Designing a nanobody against a DUF4326 domain-containing protein

An asparagine sits midway along a helix of the target, a polar side chain among largely hydrophobic neighbours. The target is a DUF4326 domain-containing protein from an unclassified Yonginvirus, and the binder is a 112-residue nanobody.

Target sequence: MQCKCKKGYKSTWDNLCANCRTPQQQKLHSAKMDEVMEYRITIGNKHHGTKGEYIGRGSPMGNPFVVHGDQDREQAIAGYRNWLTKCIDMQEPTIIAELNRLAYKLIDEKELTLICFCAPKACHGNVIADVLRKVLYDYCNPNI

Starting nanobody: EVQLVESGGGLVQAGGSLRLSCVASGIDLRRTAMAWYRQPPGNERDWVATIWLLFSSSADSVKGRFTVSRDNAKNTLYLQMNSLEPEDTATYYCWDANNKIWGQGTLVTVSS

A model of the two together, with the target as the first chain:
Amino acid sequence: MQCKCKKGYKSTWDNLCANCRTPQQQKLHSAKMDEVMEYRITIGNKHHGTKGEYIGRGSPMGNPFVVHGDQDREQAIAGYRNWLTKCIDMQEPTIIAELNRLAYKLIDEKELTLICFCAPKACHGNVIADVLRKVLYDYCNPNI
Amino acid sequence: EVQLVESGGGLVQAGGSLRLSCVASGIDLRRTAMAWYRQPPGNERDWVATIWLLFSSSADSVKGRFTVSRDNAKNTLYLQMNSLEPEDTATYYCWDANNKIWGQGTLVTVSS
């Protein structure tokens, strides 16, 4: 997502681009990135036999937005992001329970594979991965 | 089999404090998303507070007054309630969000 400064893109870690960070913010961002880089999240396609945590329809994290046509993919992902953000803000118990479970699996195993039917095309799995990386960022730095 | 047993409710004067406990069995509380809800007389259950991972969050109406916590060694969830007001009168329930299990509830009555 491009920063308002128009000189870079915001990091998902702190919502700042490199141009907008103070030197202190950049030092903290780099340290947090080093800790989080030990953890891997990948998105696999169920049709490829990849093992992992199912996130498609019928699971708690399934995308409630129906896409009509491939050109609507970006809009459906944006809709999912807004929906998931609202669920987290409201502490929706089904969403929080599933995010908690996925986060602990990632923490324990240092890797997590999310399974959908869309990979390698962009999908709601990319949104879930972004959320889990933010959760992991805070987990690695609990005193903030 | 998952069981949640709340305790610590009772009668307290406005401005007072109580700590509610929820003893869990059949789950690892450390790794479970847990919440407190309350049901005022004649009303629906309202969300109070949630704890998951290292995060806690609470409803605006109790923010700054109520603190959710857990003791993983005792497998016990707590709700520390300070500066109680008569509108906090309710039956308080702990909730296991992963298994969708309610406790039996503990009544808190706040008198003016």

All structures and outcomes here are computed predictions, and none has been checked by experiment. Numbering is sequential along each chain, with no antibody scheme applied. Every mutation is made in the binder, on the best design so far, called the reference.

1. Q: Arginine 31 to methionine (CDR1) comes with alanine 97 to tyrosine (CDR3). Binder Arg31 makes a backbone hydrogen bond to target Asn100, lies against Tyr104 and forms a salt bridge with Asp108. Binder Ala97 only grazes target Pro93 and Ala97. Which way does predicted affinity shift? A: Sharply downward. The variant has no reliable pose. Losing the charge pair or adding a bulky ring could each be responsible.

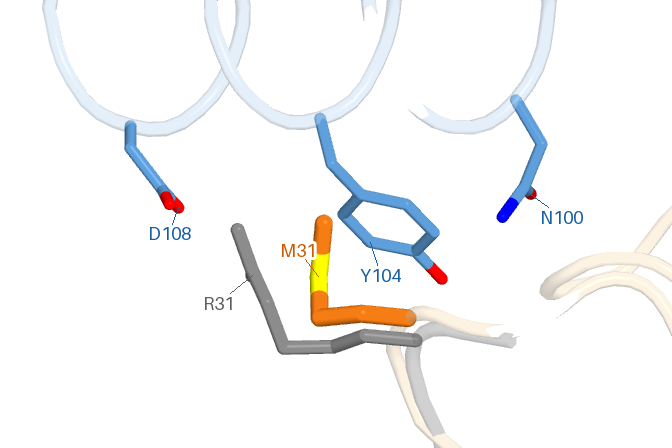
Arginine 31 to methionine, overlaid on the reference pose, with the old side chain gray, the new one orange and target Asn100, Tyr104 and Asp108 blue. Dashes in these pictures mark polar contacts in a single prediction; the text goes by what most predictions agree on, which may be fewer bonds.

2. Q: Binder Ala33, in CDR1, rests against target Asn100. Where does the alanine 33 to proline variant land relative to the reference? A: Far below it in the prediction, with no dependable placement on the target. Proline adds bulk and constrains the backbone, which this close contact probably cannot accommodate.

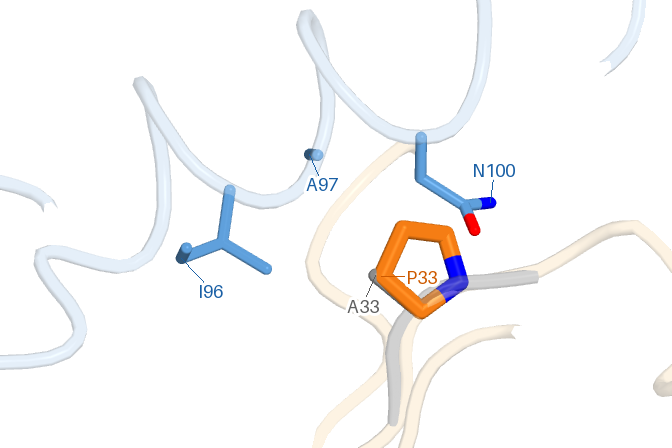
Alanine 33 to proline, overlaid on the reference pose, near target Ile96, Ala97 and Asn100.

3. Q: Binder Leu53, in CDR2, touches target Ala103 and Tyr104. How does the leucine 53 to proline variant bind? A: Much more weakly than the reference, as modelled, and its position is uncertain. Proline probably lacks the reach to cover this hydrophobic patch and may distort the loop.

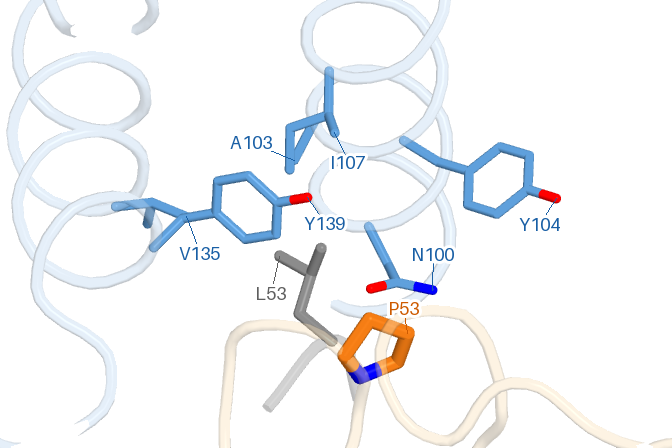
Leucine 53 to proline, near target Ala103, Tyr104 and Tyr139.

4. Q: Binder Trp52, in CDR2, spreads across target Ile96, Leu99 and Asn100. Which way does tryptophan 52 to aspartate move affinity? A: Downward; affinity likely drops steeply. No convincing complex emerges. A small, charged side chain seems a poor substitute for a broad ring on this mostly nonpolar surface.

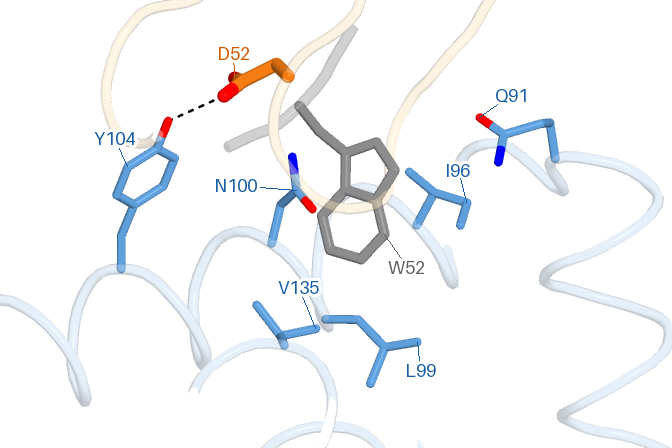
Tryptophan 52 to aspartate, near target Ile96, Leu99 and Asn100.

5. Q: Binder Ala97 just brushes target Pro93 and Ala97. Where does the alanine 97 to leucine variant land? A: Above the reference in the prediction. Leu97 nestles against target Pro93 and Ile96, probably filling hydrophobic space that a methyl group leaves open. This variant becomes the reference.

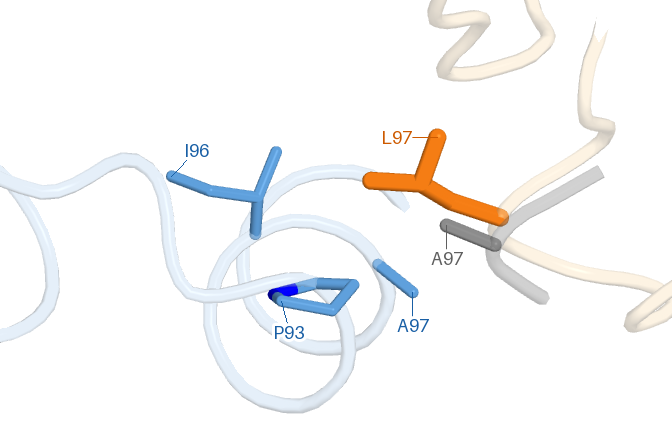
Alanine 97 to leucine, beside target Pro93, Ile96 and Ala97.

6. Q: Phenylalanine 55 to leucine (CDR2) comes with leucine 97 to isoleucine. Binder Phe55 contacts target Val135 and Asp138, while Leu97 contacts target Pro93 and Ile96. How does the variant bind? A: It is predicted to bind more weakly than the reference. Leu55 keeps target Asp138 but loses Val135, and Ile97 keeps target Pro93 but trades Ile96 for Ala97. Both mutations give up a hydrophobic partner, so either could explain the decline.

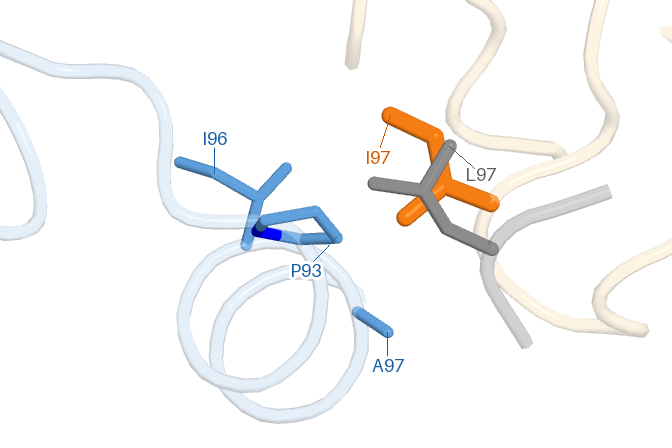
Leucine 97 to isoleucine, beside target Pro93, Ile96 and Ala97.

7. Q: Threonine 32 to serine (CDR1) comes with leucine 97 to tyrosine. Binder Thr32 skims target Asn100, and Leu97 sits against target Pro93 and Ile96. Which way does affinity shift? A: Downward, by a large predicted margin. Ser32 still skims target Asn100, and Tyr97 touches target Pro93, Ile96 and Ala97, but binder Ser57 loses target Gln91. The ring may be nudging the binder out of place, although the two mutations are not separated here.

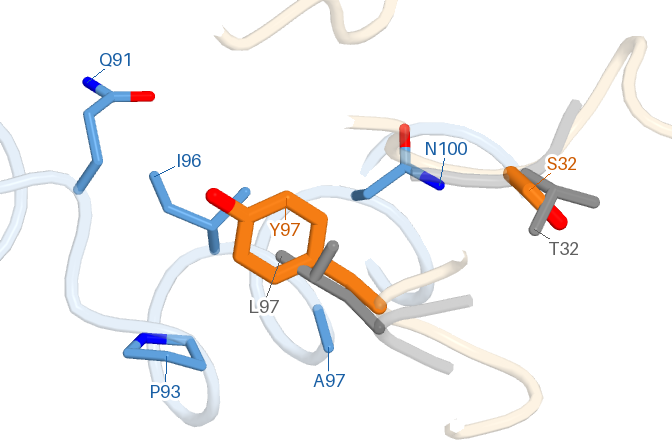
Leucine 97 to tyrosine and threonine 32 to serine, with target Gln91, Pro93, Ile96, Ala97 and Asn100.

8. Q: Serine 57 to asparagine (CDR2) comes with leucine 97 to alanine. Binder Ser57 touches target Gln91, and Leu97 meets target Pro93 and Ile96. Where does the variant land? A: Below the reference, as computed. Asn57 keeps the Gln91 contact, while binder Ala97 again only grazes target Pro93 and Ala97. Undoing the gain of round 5 probably contributes, and the effect of Asn57 alone is unknown.

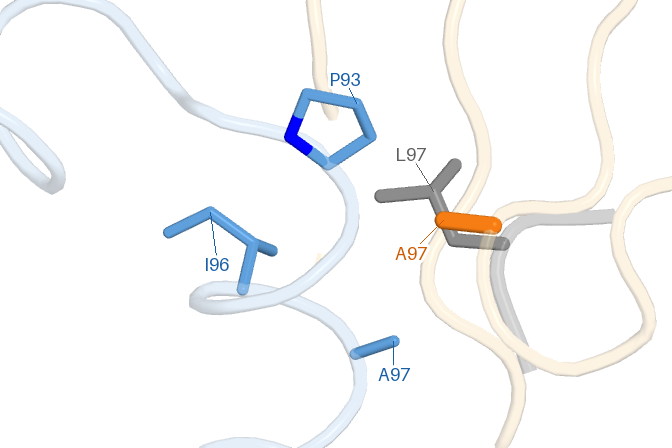
Leucine 97 to alanine, beside target Pro93, Ile96 and Ala97.

9. Q: Leucine 53 to lysine comes with leucine 97 to phenylalanine. In the reference, binder Leu53 leans on target Tyr104, and Leu97 on target Pro93 and Ile96. How does the variant bind? A: Far more weakly, the model predicts, with no trustworthy pose. A charge on a hydrophobic patch and a rigid ring at binder position 97 are both plausible causes.

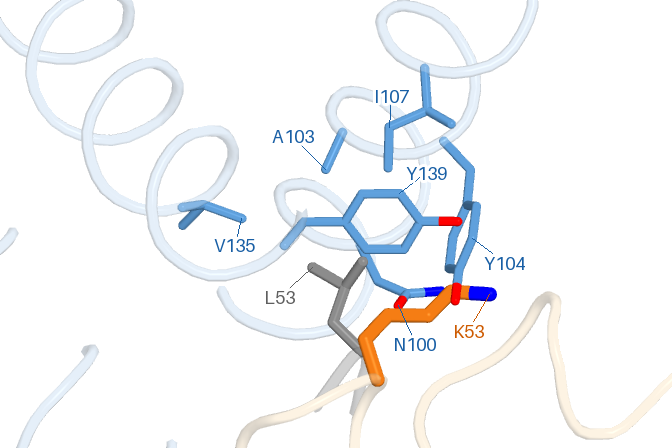
Leucine 53 to lysine, overlaid on the reference pose, near target Ala103, Tyr104 and Ile107.

10. Q: Arginine 31 to alanine comes with phenylalanine 55 to asparagine. Binder Arg31 engages target Asn100, Tyr104 and Asp108, while Phe55 covers target Val135 and Asp138. Which way does affinity shift? A: Downward; affinity likely drops. Ala31 keeps the backbone bond to Asn100 and the Tyr104 contact but has no salt bridge, and Asn55 finds no stable partner. Elsewhere, binder Arg30 swaps its backbone bond to target Tyr104 for packing, and Thr50 leaves target Gln91. Binder Ala33 reaches target Ile96, and the Leu53 backbone bonds to target Asn100. These gains apparently fail to offset the losses, which cannot be assigned to one mutation.

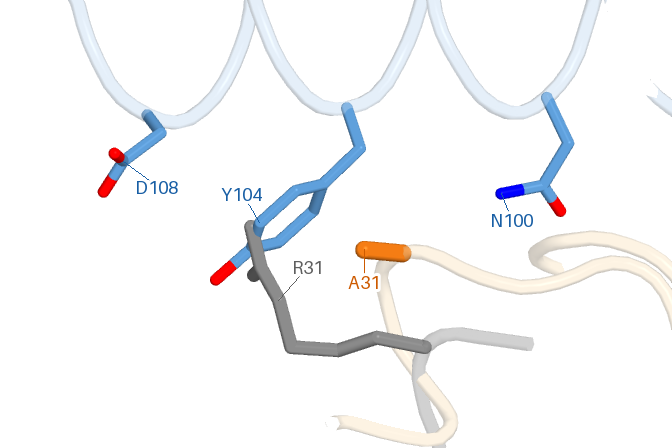
Arginine 31 to alanine, beside target Asn100, Tyr104 and Asp108.

11. Q: Arginine 30 to isoleucine comes with alanine 33 to isoleucine, both in CDR1. Binder Arg30 makes a backbone hydrogen bond to target Tyr104, and Ala33 abuts target Asn100. Where does the variant land? A: Far below the reference in the prediction, without a credible pose. Crowding of Asn100 by Ile33 would fit round 2, though Ile30 may also contribute.

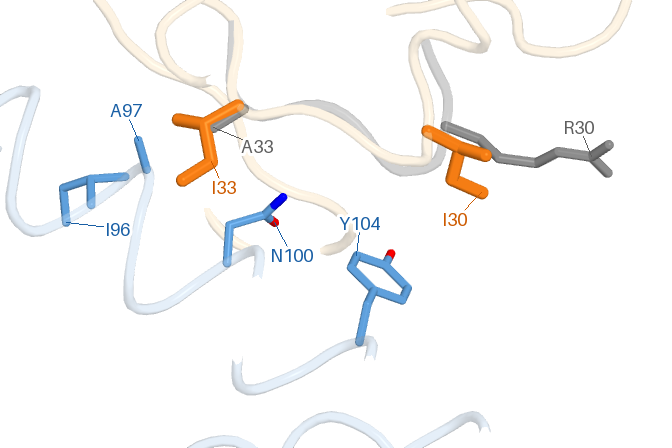
Arginine 30 to isoleucine and alanine 33 to isoleucine, overlaid on the reference pose, with target Ile96, Ala97, Asn100 and Tyr104.

12. Q: Binder Ala33 presents its methyl group to target Asn100. How does the alanine 33 to valine variant bind? A: It is expected to bind much more weakly, and it cannot be placed reliably. Valine, proline and isoleucine are all larger than alanine, so the simplest inference is that there is little room here.

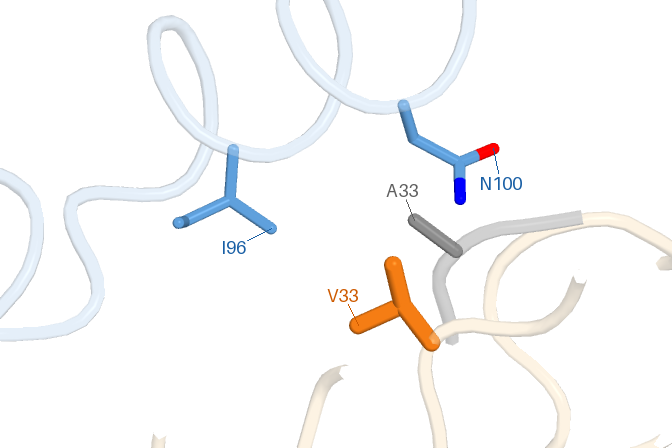
Alanine 33 to valine, near target Ile96 and Asn100.

13. Q: Leucine 53 to aspartate comes with serine 57 to threonine. Binder Leu53 lies against target Tyr104, and Ser57 against target Gln91. Which way does affinity shift? A: Steeply downward in the model, and the pose is left in doubt. As with proline and lysine, losing leucine's hydrophobic fit at position 53 is a likely cause, but Thr57 is not tested alone.

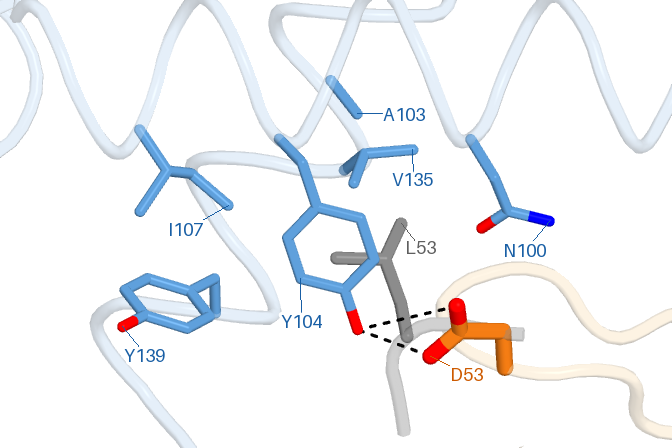
Leucine 53 to aspartate, near target Ala103, Tyr104 and Tyr139.

14. Q: Binder Leu97 fits against target Pro93 and Ile96. Where does the leucine 97 to tryptophan variant land? A: Far below the reference, by prediction, with no well-defined complex. This single mutation suggests that the space is too small for a large ring, in keeping with the tyrosine and phenylalanine variants.

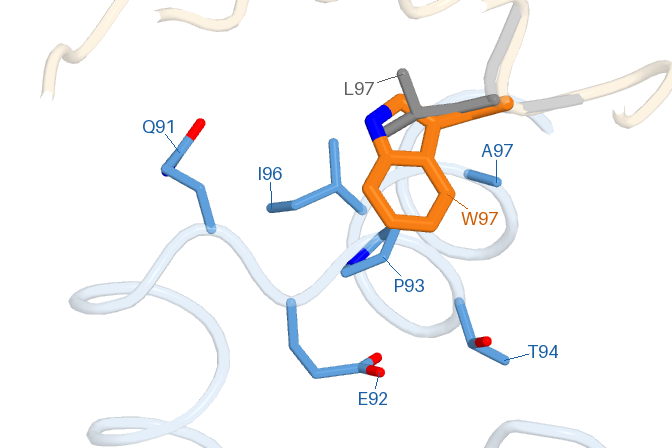
Leucine 97 to tryptophan, overlaid on the reference pose, near target Pro93, Ile96 and Ala97.

15. Q: Arginine 30 to glutamate comes with threonine 32 to serine. Binder Arg30 bonds to target Tyr104 through its backbone, and Thr32 lightly touches target Asn100. How does the variant bind? A: It is predicted to bind more tightly than the reference. Glu30 and Ser32 make the same contacts as before, so the contacts do not explain the gain, and neither mutation can take sole credit. Both are carried into the new reference.

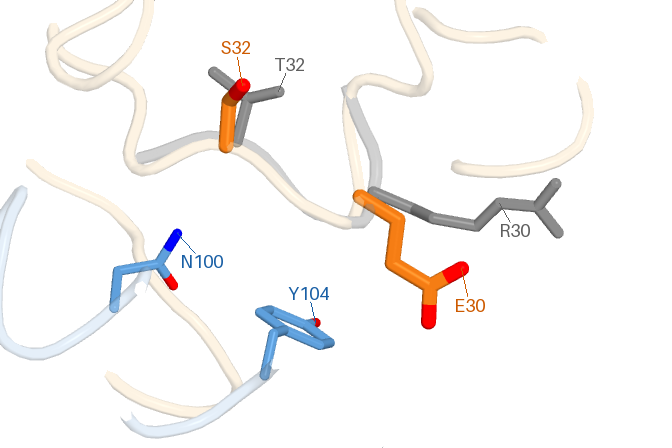
Arginine 30 to glutamate and threonine 32 to serine, beside target Asn100 and Tyr104.

16. Q: Leucine 97 to valine comes with asparagine 98 to tyrosine, both in CDR3. Binder Leu97 touches target Pro93 and Ile96. Binder Asn98 rests on target Ala97 and hydrogen-bonds to its backbone and to target Asn100. Which way does affinity shift? A: Downward; affinity likely drops. Val97 reaches only Pro93, and Tyr98 stays against target Ala97 but loses the hydrogen bonds. Binder Trp52 gains a hydrogen bond to target Gln91, the Leu53 backbone bonds to target Asn100, and Trp95 meets target Pro93. These additions seem not to make up for the combined loss in CDR3.

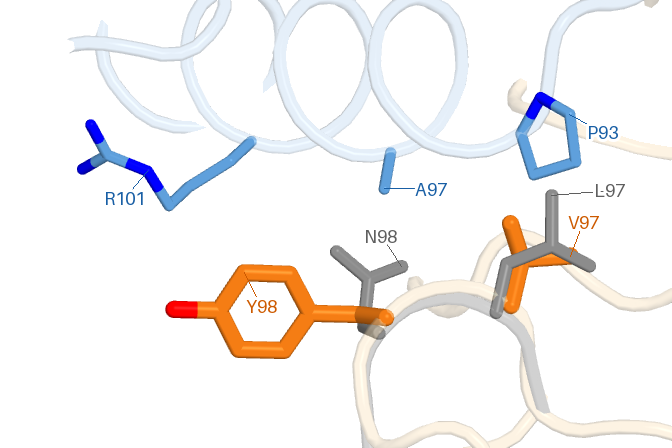
Asparagine 98 to tyrosine and leucine 97 to valine, with the reference overlaid on the variant's pose, near target Pro93, Ala97 and Arg101.

17. Q: Binder Arg31 bonds to target Asn100 through its backbone, lies along Tyr104 and pairs with Asp108. Where does the arginine 31 to glutamate variant land? A: Below the reference in the prediction. Glu31 keeps the backbone bond but loses the Tyr104 packing and brings a negative charge close to Asp108. Replacing attraction with repulsion probably accounts for some of the decline.

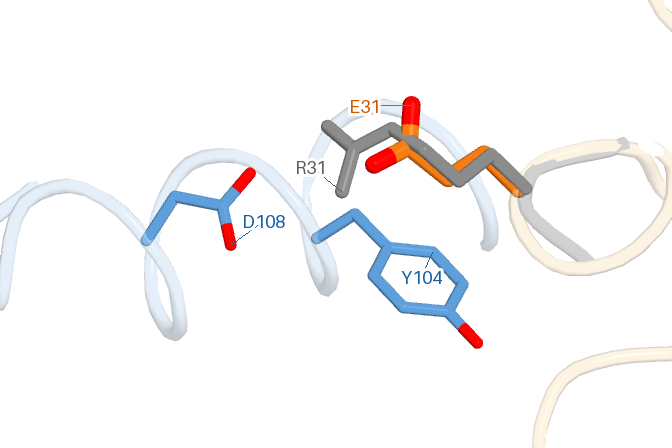
Arginine 31 to glutamate, with the reference overlaid on the variant's pose, beside target Tyr104 and Asp108.

The best design is the one from round 15, carrying alanine 97 to leucine, arginine 30 to glutamate and threonine 32 to serine. It is predicted to bind far better than the starting nanobody, and its interface is modelled with confidence.

Final nanobody: EVQLVESGGGLVQAGGSLRLSCVASGIDLERSAMAWYRQPPGNERDWVATIWLLFSSSADSVKGRFTVSRDNAKNTLYLQMNSLEPEDTATYYCWDLNNKIWGQGTLVTVSS

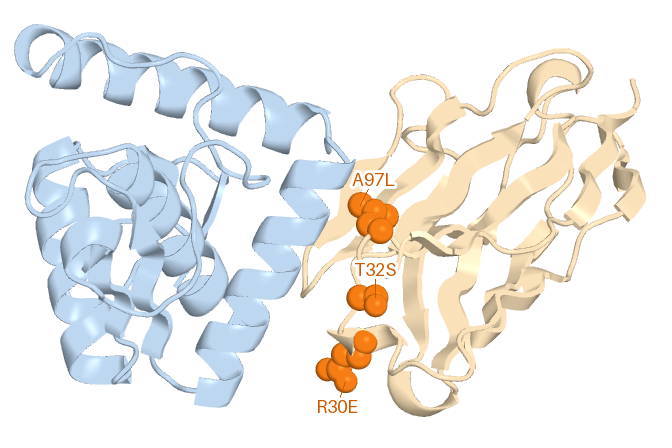
The final complex, with the target pale blue, the binder pale orange and the side chains that differ from the start as orange spheres.

What does this target want from a binder? The predictions favor hydrophobic side chains of well-matched size along the helix that carries target Asn100. Binder Trp52 supplies a broad ring over target Ile96, Leu99, Asn100 and Val135, and Leu53 covers target Tyr104 and Tyr139. Position 97 does best with leucine against target Pro93 and Ile96, while position 33 favors alanine against target Asn100.

Among polar contacts, the predictions favor binder Arg31 opposite target Asp108, and Glu30 together with Ser32. They also support keeping binder Asn98 for its hydrogen bonds and Phe55 against target Val135 and Asp138, though these two are only changed alongside other mutations. The predictions argue against enlarging position 33, an aromatic ring or a shorter side chain at 97, proline at 53, and negative charge at 31 or 52. Charge at 53 also looks unfavorable, on the evidence of paired mutations.